Student: The target is the reverse transcriptase zinc-binding domain-containing protein from Mucor lusitanicus CBS 277.49.

Target sequence: MAQRNLKHAASDRCTLCNEIEDAPHLLIKCVHKLDVWDSSFKEFLSYPKSADPQQIYSSIMRFKLNQCYLYHHDLHITIYDFFATIMRTIWRHHYRQFYDLIPFDAIQACRHIRTELLRLSSLRSLSH

Starting minibinder: MSRSEFEKKMMKKAKKEMKKASSSSDEEKAMEKLLNEIMEYFGGDDPDEFAEFFLKIFKLFNQ

Predicted starting complex, target first:
């Protein structure tokens, strides 16, 4: 990755939680990223409210989200739009830490996800 | 490797690995490996491109 390693002599560890940083951790397993997934699931998706982090992770990595539905069927978005928006937002906010020196903030990420989903829904309602 | 060649390679690899998976743990490990390879190719510079391609992988297995 372009930012991660030129002179970082010690490790490929997450600067937020100090766990080993790989793609699953960067996007999902990091406690700060899980907060984004959990909050977005609770806001938009018929998904067990009692699900623990491993259940959330497994649902994402095994694509068990197709057994869920979006709470607001009037949102003109697909489950894939939902998933892609979360992935894109987490990735973008993760790398903002290094490019723009803006700390990762799960609450801000959730706001951006909500705004983007509403925008996509509006665009889709006009074009169908 | 060009973007098109990488995508074709990874789609073929994804189909092969998921057909081999015999348990939920195997499926997760296969996806973790794919995610790491995809992220290594895209790096930190292309968030929309990364998300779009990874979604293609998701759709392949969620038909």
């Amino acid at each position: 990755m372009a930012q991660r390693n030129l002179k970082h002599a010690a490790s490929d560890r997450c600067t937020l939680c100090n766990e080993i940083e790989d793609a699953p951790h960067l996007l999902i397993k990091c406690v700060h990223k899980l907060d984004v997934w959990d909050s977005s699931f609770k806001e938009f998706l018929s998904y067990p409210k009692s699900a623990d982090p491993q259940q959330i992770y497994s649902s994402i990595m095994r694509f068990k989200l197709n057994q869920c539905y979006l709470y607001h069927h009037d949102l003109h978005i697909t489950i894939y739009d939902f998933f892609a928006t979360i992935m894109r937002t987490i990735w973008r906010h993760h790398y903002r830490q290094f490019y723009d020196l803006i700390p990762f903030d799960a609450i801000q990420a959730c706001r951006h996800i909500r705004t983007e989903l509403l925008r996509l829904s509006s665009l889709r309602s006009l074009s169908h | 490797m060009s973007r098109s060649e990488f995508e074709k390679k990874m789609m073929k690899k994804a189909k092969k690995e998921m057909k081999k998976a015999s348990s939920s743990s195997d499926e997760e490990k296969a996806m973790e490996k794919l995610l790491n390879e995809i992220m290594e190719y895209f790096g930190g510079d292309d968030p929309d491109e990364f998300a779009e391609f990874f979604l293609k992988i998701f759709k392949l297995f969620n038909q």

None of these binders has been made or tested, so every structure and binding effect is a prediction.

The first design carries E32K. In the binder's second helix, E32 forms a salt bridge with target K29, hydrogen-bonds to Y57 and lies against P24 and M61. What does reversing its charge do?

Tutor: Computed binding is essentially unchanged, so the starting design remains the reference for comparison. K32 keeps target P24 and pairs with D22 instead of K29. With both charges nearby, one salt bridge may simply replace another.

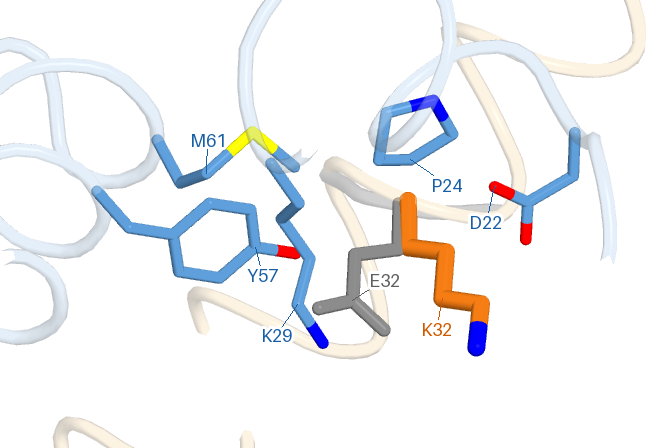
E32K beside target D22, P24, K29, Y57 and M61, with the old side chain gray, the new one orange and target residues blue. Throughout, dashed lines are the polar contacts of just the one model drawn; some don't hold up in repeat predictions, and the text doesn't count them.

Student: What about E32S, F58N and F61W together? In the binder's third helix, F58 touches target I60, F63 and F83, while F61 rests on target F63.

Tutor: The design scores level with the reference and is not kept. S32 only grazes its neighbors, N58 meets target F63, L65 and Y80, and W61 stays on F63. The larger ring might offset losses elsewhere, but the effects can't be separated.

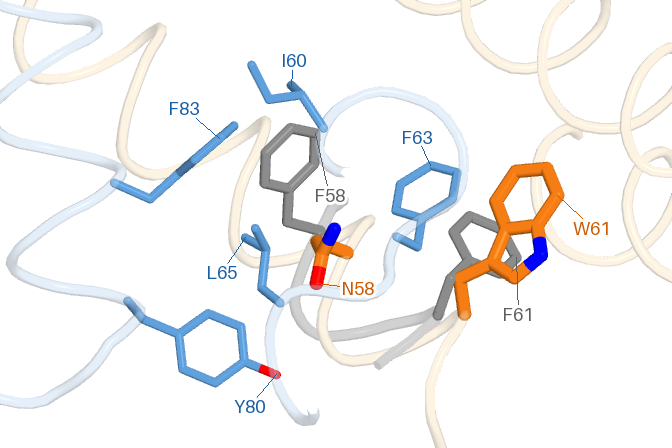
F58N and F61W near target I60, F63, L65, Y80 and F83.

Student: Next come M39I and F58L. Binder M39, in the second helix, reaches target M1, A23, L26, L27 and W91.

Tutor: Predicted binding again holds steady, and the reference stands. I39 retains those partners except M1, while L58 keeps target F63 and F83. Both substitutions preserve hydrophobic character, which seems sufficient here.

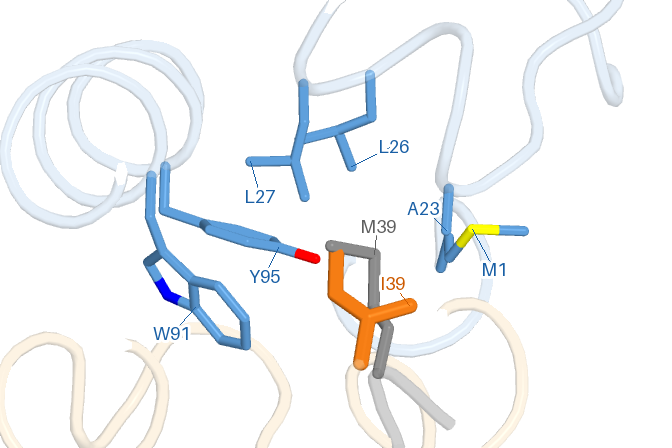
M39I with target M1, A23, L26, L27, W91 and Y95.

Student: And E27W, L55D and I57V? Binder E27, in the second helix, pairs with target R62. In the third, L55 leans on target Y80 and I57 brushes F63.

Tutor: This is a poorer predicted binder, and we drop it. No reliable bound arrangement emerges, so there are no new contacts to read. Removing a salt bridge could hurt, as could putting a charge where leucine met an aromatic ring.

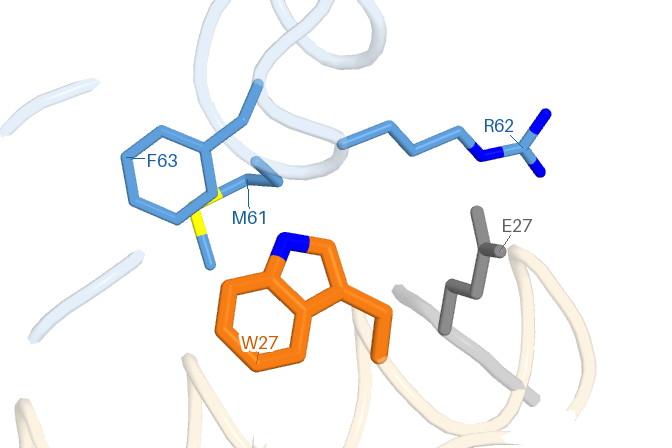
E27W near target M61, R62 and F63.

Student: Suppose we take E27R, E28Y and P47T. Besides E27's salt bridge, binder E28 hydrogen-bonds to target S58 and touches R62, and P47, early in the third helix, sits on target W91.

Tutor: Computed binding goes down sharply, so these are discarded. The model cannot place the binder with confidence. An arginine facing target R62 might be repelled, though either other substitution could contribute.

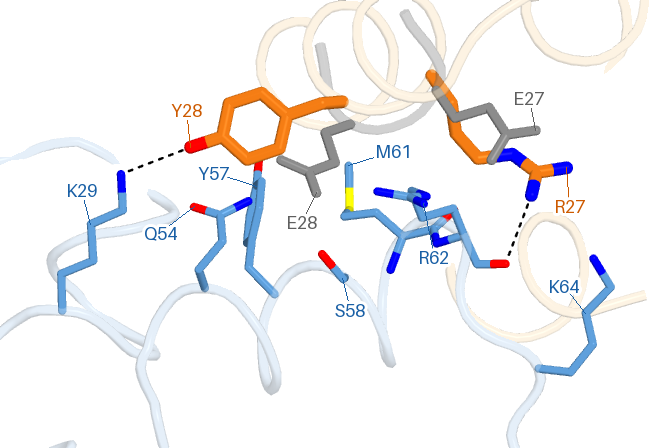
E28Y and E27R near target Y57, S58, M61 and R62.

Student: How about E28I, M39K and F50M? We know the partners of E28 and M39; binder F50, in the third helix, contacts target L27 and W91.

Tutor: The combination is predicted to stabilize the complex and becomes the reference. I28 lies against target S58, M61 and R62, K39 meets D22, A23, L26 and W91, and M50 keeps W91. Isoleucine may add useful nonpolar packing, and lysine offers a long carbon chain with a positive tip near acidic D22. No single substitution can claim the gain.

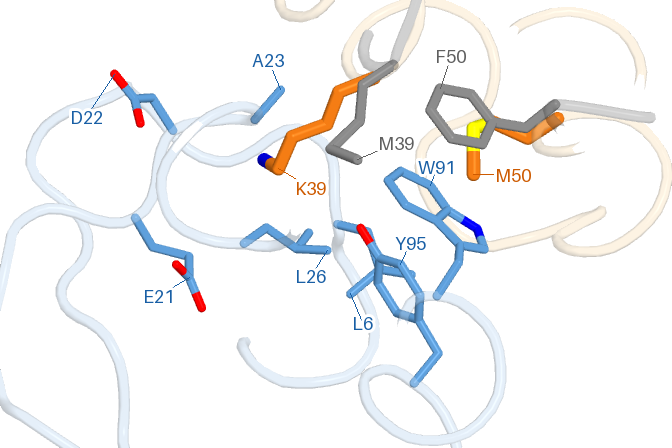
M39K and F50M near target D22, A23, L26 and W91.

Student: What does E52D do alone? Binder E52, in the third helix, only skims target R88.

Tutor: The design scores about the same, so E52 stays. D52 forms a salt bridge with target R88, but an exposed ion pair competes with water and may add little.

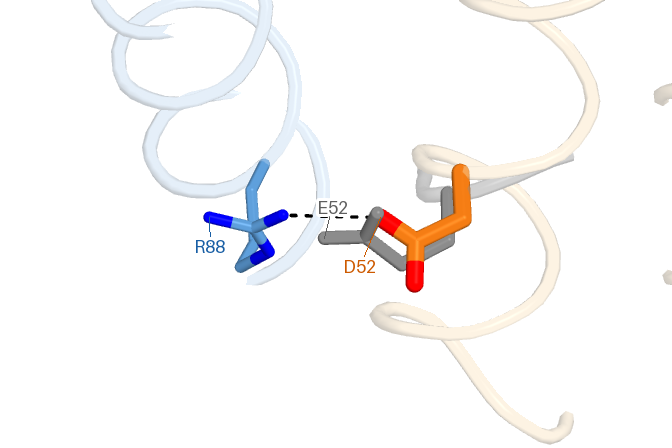
E52D beside target R88.

Student: And E40M, in the binder's second helix, where the glutamate has just a glancing contact with target K7?

Tutor: Predicted binding hardly moves, and the reference is unchanged. M40 finds no lasting partner on the target. A hydrophobic side chain presumably needs a surface to cover before it can help.

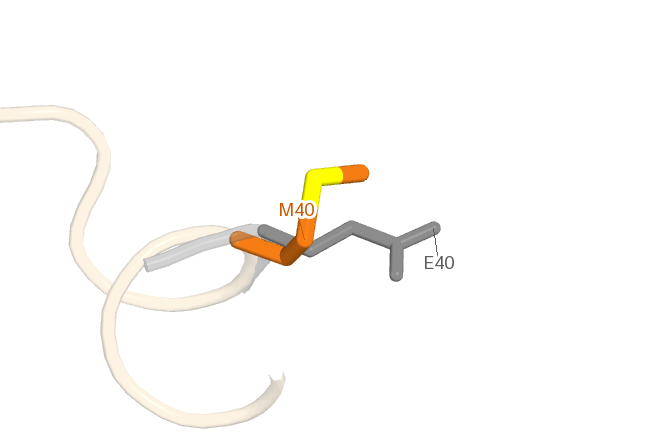
E40M, with no target residue close enough to draw.

Student: Now D48F with F61D, both in the binder's third helix. D48 rests against target R88 and pairs with R92, while F61 now lightly touches target M61.

Tutor: They are predicted to destabilize the complex severely and are set aside. No dependable docking remains to inspect. The pair removes an acid from a basic patch and adds one near hydrophobic residues, and either could be costly.

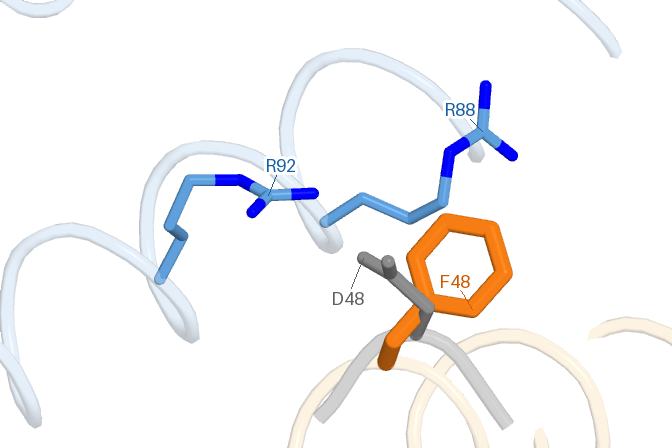
D48F beside target R88 and R92.

Student: What happens with A51I? That alanine, in the binder's third helix, touches only target R88.

Tutor: Computed binding goes up, and A51I joins the reference. I51 contacts target A84 and M87 as well as R88. The larger hydrophobic side chain probably fills space that alanine leaves empty. Since it is the only substitution, it earns the credit.

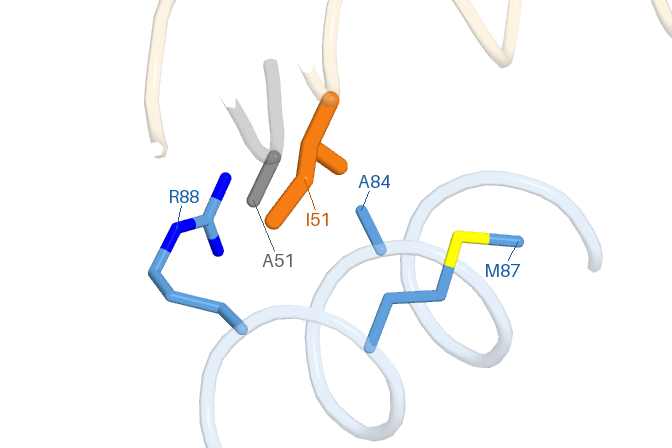
A51I with target A84, M87 and R88.

Student: Then M50A, I51L and F61D? Binder M50 lies on target W91, I51 has the contacts just described, and F61 grazes target M61.

Tutor: This design scores below the reference and goes no further. A50 still touches target W91, L51 trades A84 for W91, and D61 lies against F63. Less bulk at 50 or a different shape at 51 may weaken the packing. F61D has now appeared in two poorer predicted binders, though never alone.

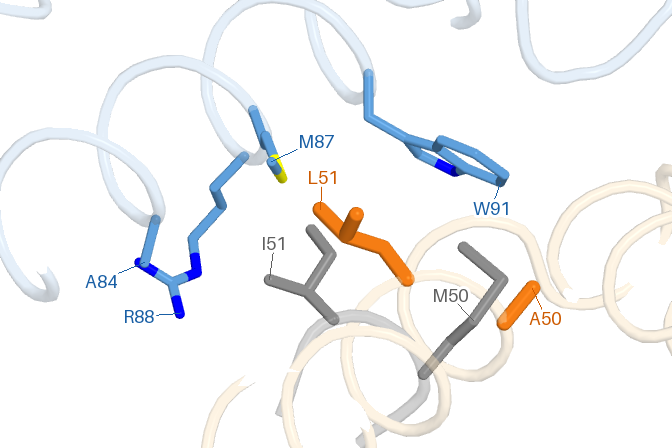
I51L and M50A near target A84, M87, R88 and W91.

Student: Consider L35M and K59Q. Binder L35, in the second helix, touches target P24 and M61; K59, in the third, lies on target Y80.

Tutor: That gives a better predicted binder, and both substitutions enter the reference. M35 adds target A23, while Q59 stays on Y80. Elsewhere, binder I51 gains target L27 and binder L55 gains F83 and R88, although binder D48 loses its bridge to R92. Flexible methionine may let the helices settle more snugly, but glutamine's share is unknown.

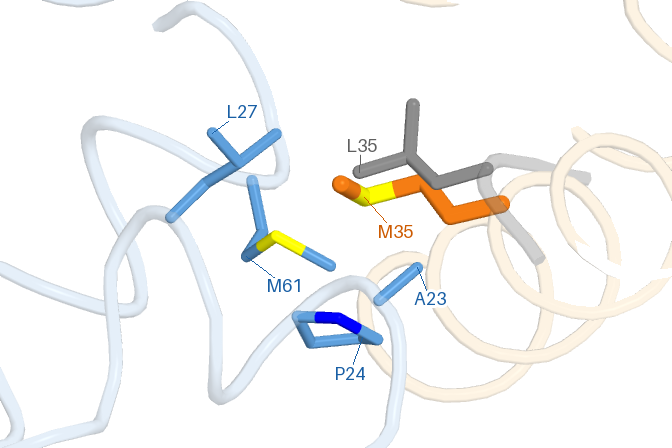
L35M with target A23, P24, L27 and M61.

Student: What of G44R with E52D? Binder G44, in the loop between the second and third helices, has no persistent contact. E52 now pairs with target R88.

Tutor: Computed binding goes down, so neither is adopted. R44 reaches target Y95 and hydrogen-bonds to Y99, and D52 keeps the salt bridge, but binder I51 loses target L27 and W91. As E52D was harmless earlier, the loop may need glycine's flexibility, although the reference has changed since that comparison.

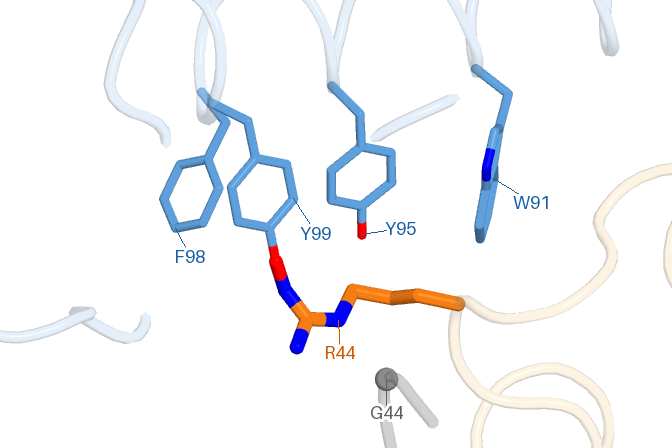
G44R near target W91, Y95, F98 and Y99.

Student: How do D45S, E52D and F58K fare? Binder D45, in that loop, has no steady partner, E52 pairs with target R88, and F58 now nestles against target M61, F83 and M87.

Tutor: They are predicted to destabilize the complex, and we keep the reference. Neither S45 nor D52 holds a contact. K58 hydrogen-bonds to the backbone of target I60 and M61 and touches F63, leaving F83 and M87. Those bonds may not repay the lost hydrophobic packing, but the other substitutions blur the cause.

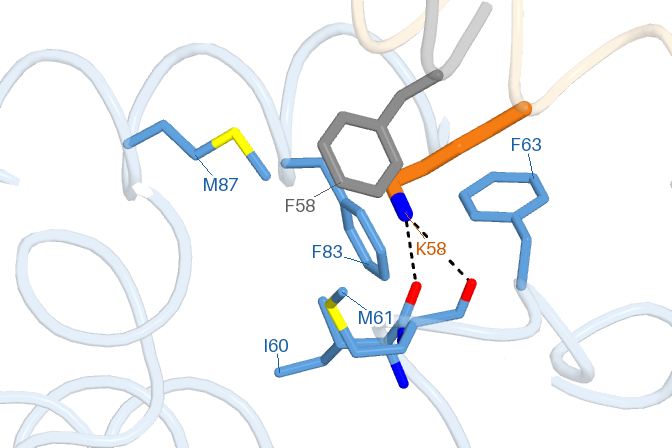
F58K near target I60, M61, F63, F83 and M87.

Student: And F58I by itself, replacing that same ring?

Tutor: It scores below the reference, so F58 stays. I58 touches only target F63, apparently too short to reach M61, F83 and M87. Asparagine and leucine were tolerated in combinations on the starting design, where F58 had partly different partners, so the ring's value seems to depend on how the binder sits.

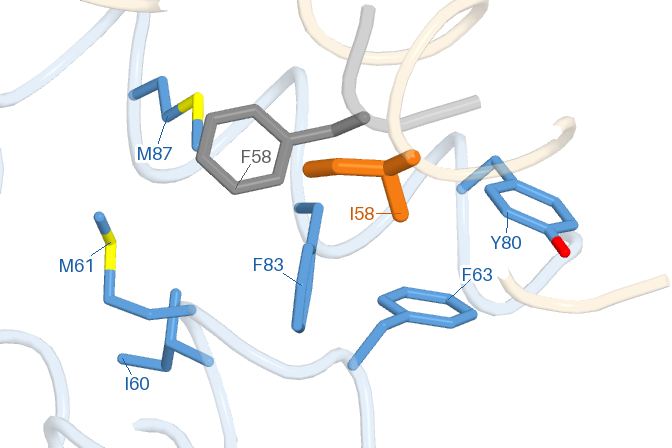
F58I near target M61, F63, F83 and M87.

Student: What if F54I accompanies F58I? Binder F54, a helical turn before F58, rests on target L27.

Tutor: The result is a poorer predicted binder, also left behind. I54 scarcely reaches target L27, and I58 meets only F63. The binder shifts, with its I28 and E32 leaving target M61. Smaller side chains may support the helices less well, but F58I already lowers computed binding alone, so F54I's cost is uncertain.

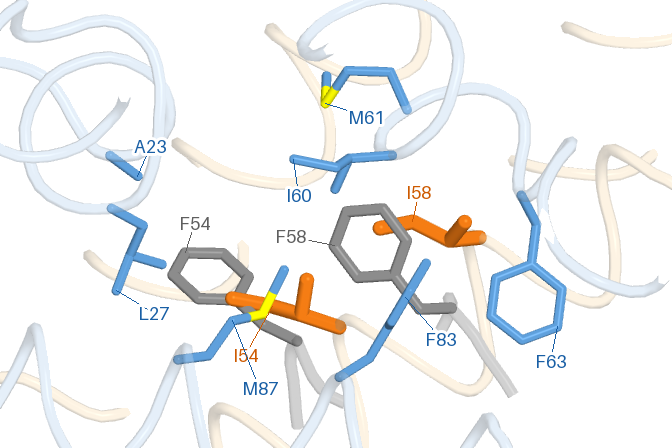
F58I and F54I near target L27, M61, F63, F83 and M87.

Student: What about F58L and Q59F, replacing the ring against target M61, F83 and M87 and the glutamine on target Y80?

Tutor: Computed binding goes down steeply, and the reference holds. L58 contacts only target F63, while F59 remains on Y80. Binder E52 loses its bridge to R88, and binder L55 its backbone hydrogen bond with Y80. The drop exceeds that for F58I, so a ring at 59 may fit badly, but the contacts don't explain its size.

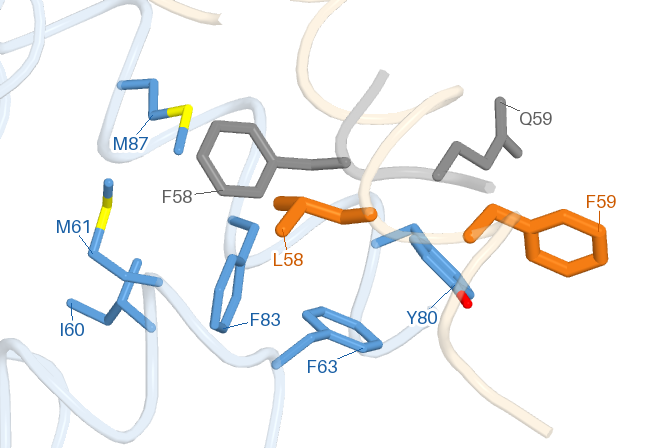
F58L and Q59F near target M61, F63, Y80, F83 and M87.

Student: And I28Y with K39N? Binder I28 touches target Y57, S58, M61 and R62, and K39 touches target A23 and L26.

Tutor: The design scores on a par with the reference and does not replace it. Y28 retains target Y57, M61 and R62, while N39 keeps A23. Both positions seem tolerant, which suggests that tyrosine at 28 need not have caused the earlier collapse alongside E27R and P47T.

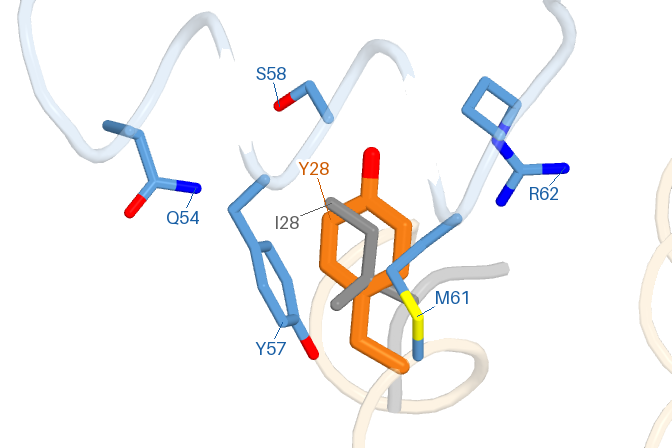
I28Y near target Y57, S58, M61 and R62.

Student: Which design is best overall?

Tutor: The one carrying E28I, L35M, M39K, F50M, A51I and K59Q. It is a far better predicted binder than the start, with a confidently modelled interface.

Final sequence: MSRSEFEKKMMKKAKKEMKKASSSSDEIKAMEKLMNEIKEYFGGDDPDEMIEFFLKIFQLFNQ

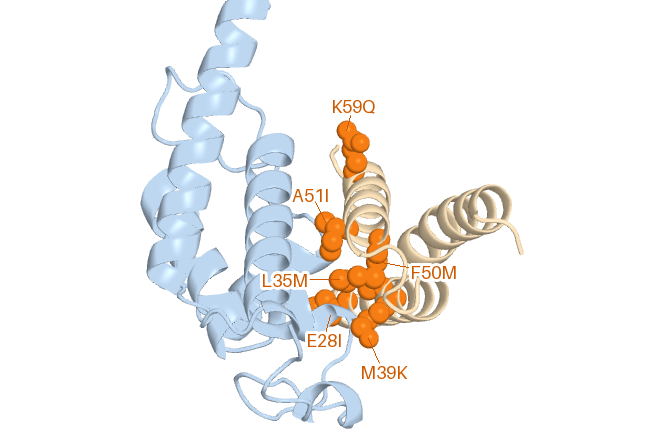
The final complex, with the target pale blue, the binder pale orange and side chains that differ from the start as orange spheres.

Student: So what does this target want from a binder?

Tutor: The predictions favor two helices presenting well-fitted hydrophobic side chains. The clearest evidence is for isoleucine at binder 51, against target L27, R88 and W91, and phenylalanine at 58, against target M61, F83 and M87. Binder I28 and M35 cover target M61, M50 meets W91, F54 meets L27, and L55 spans F83 to R88, though none was changed alone.

Around that core, the favored design keeps acids at binder 27 and 52 facing target R62 and R88, and glutamine at 59 on target Y80. Binder positions 32, 39 and 40 appear forgiving.

The predictions argue against shrinking F58 in this arrangement. Less certainly, since these came in combinations, they disfavor losing the acids at binder 27 and 48, putting aspartate at 55 or 61, arginine at 44 or phenylalanine at 59. An added polar contact does not reliably raise computed binding, especially when hydrophobic packing is lost with it.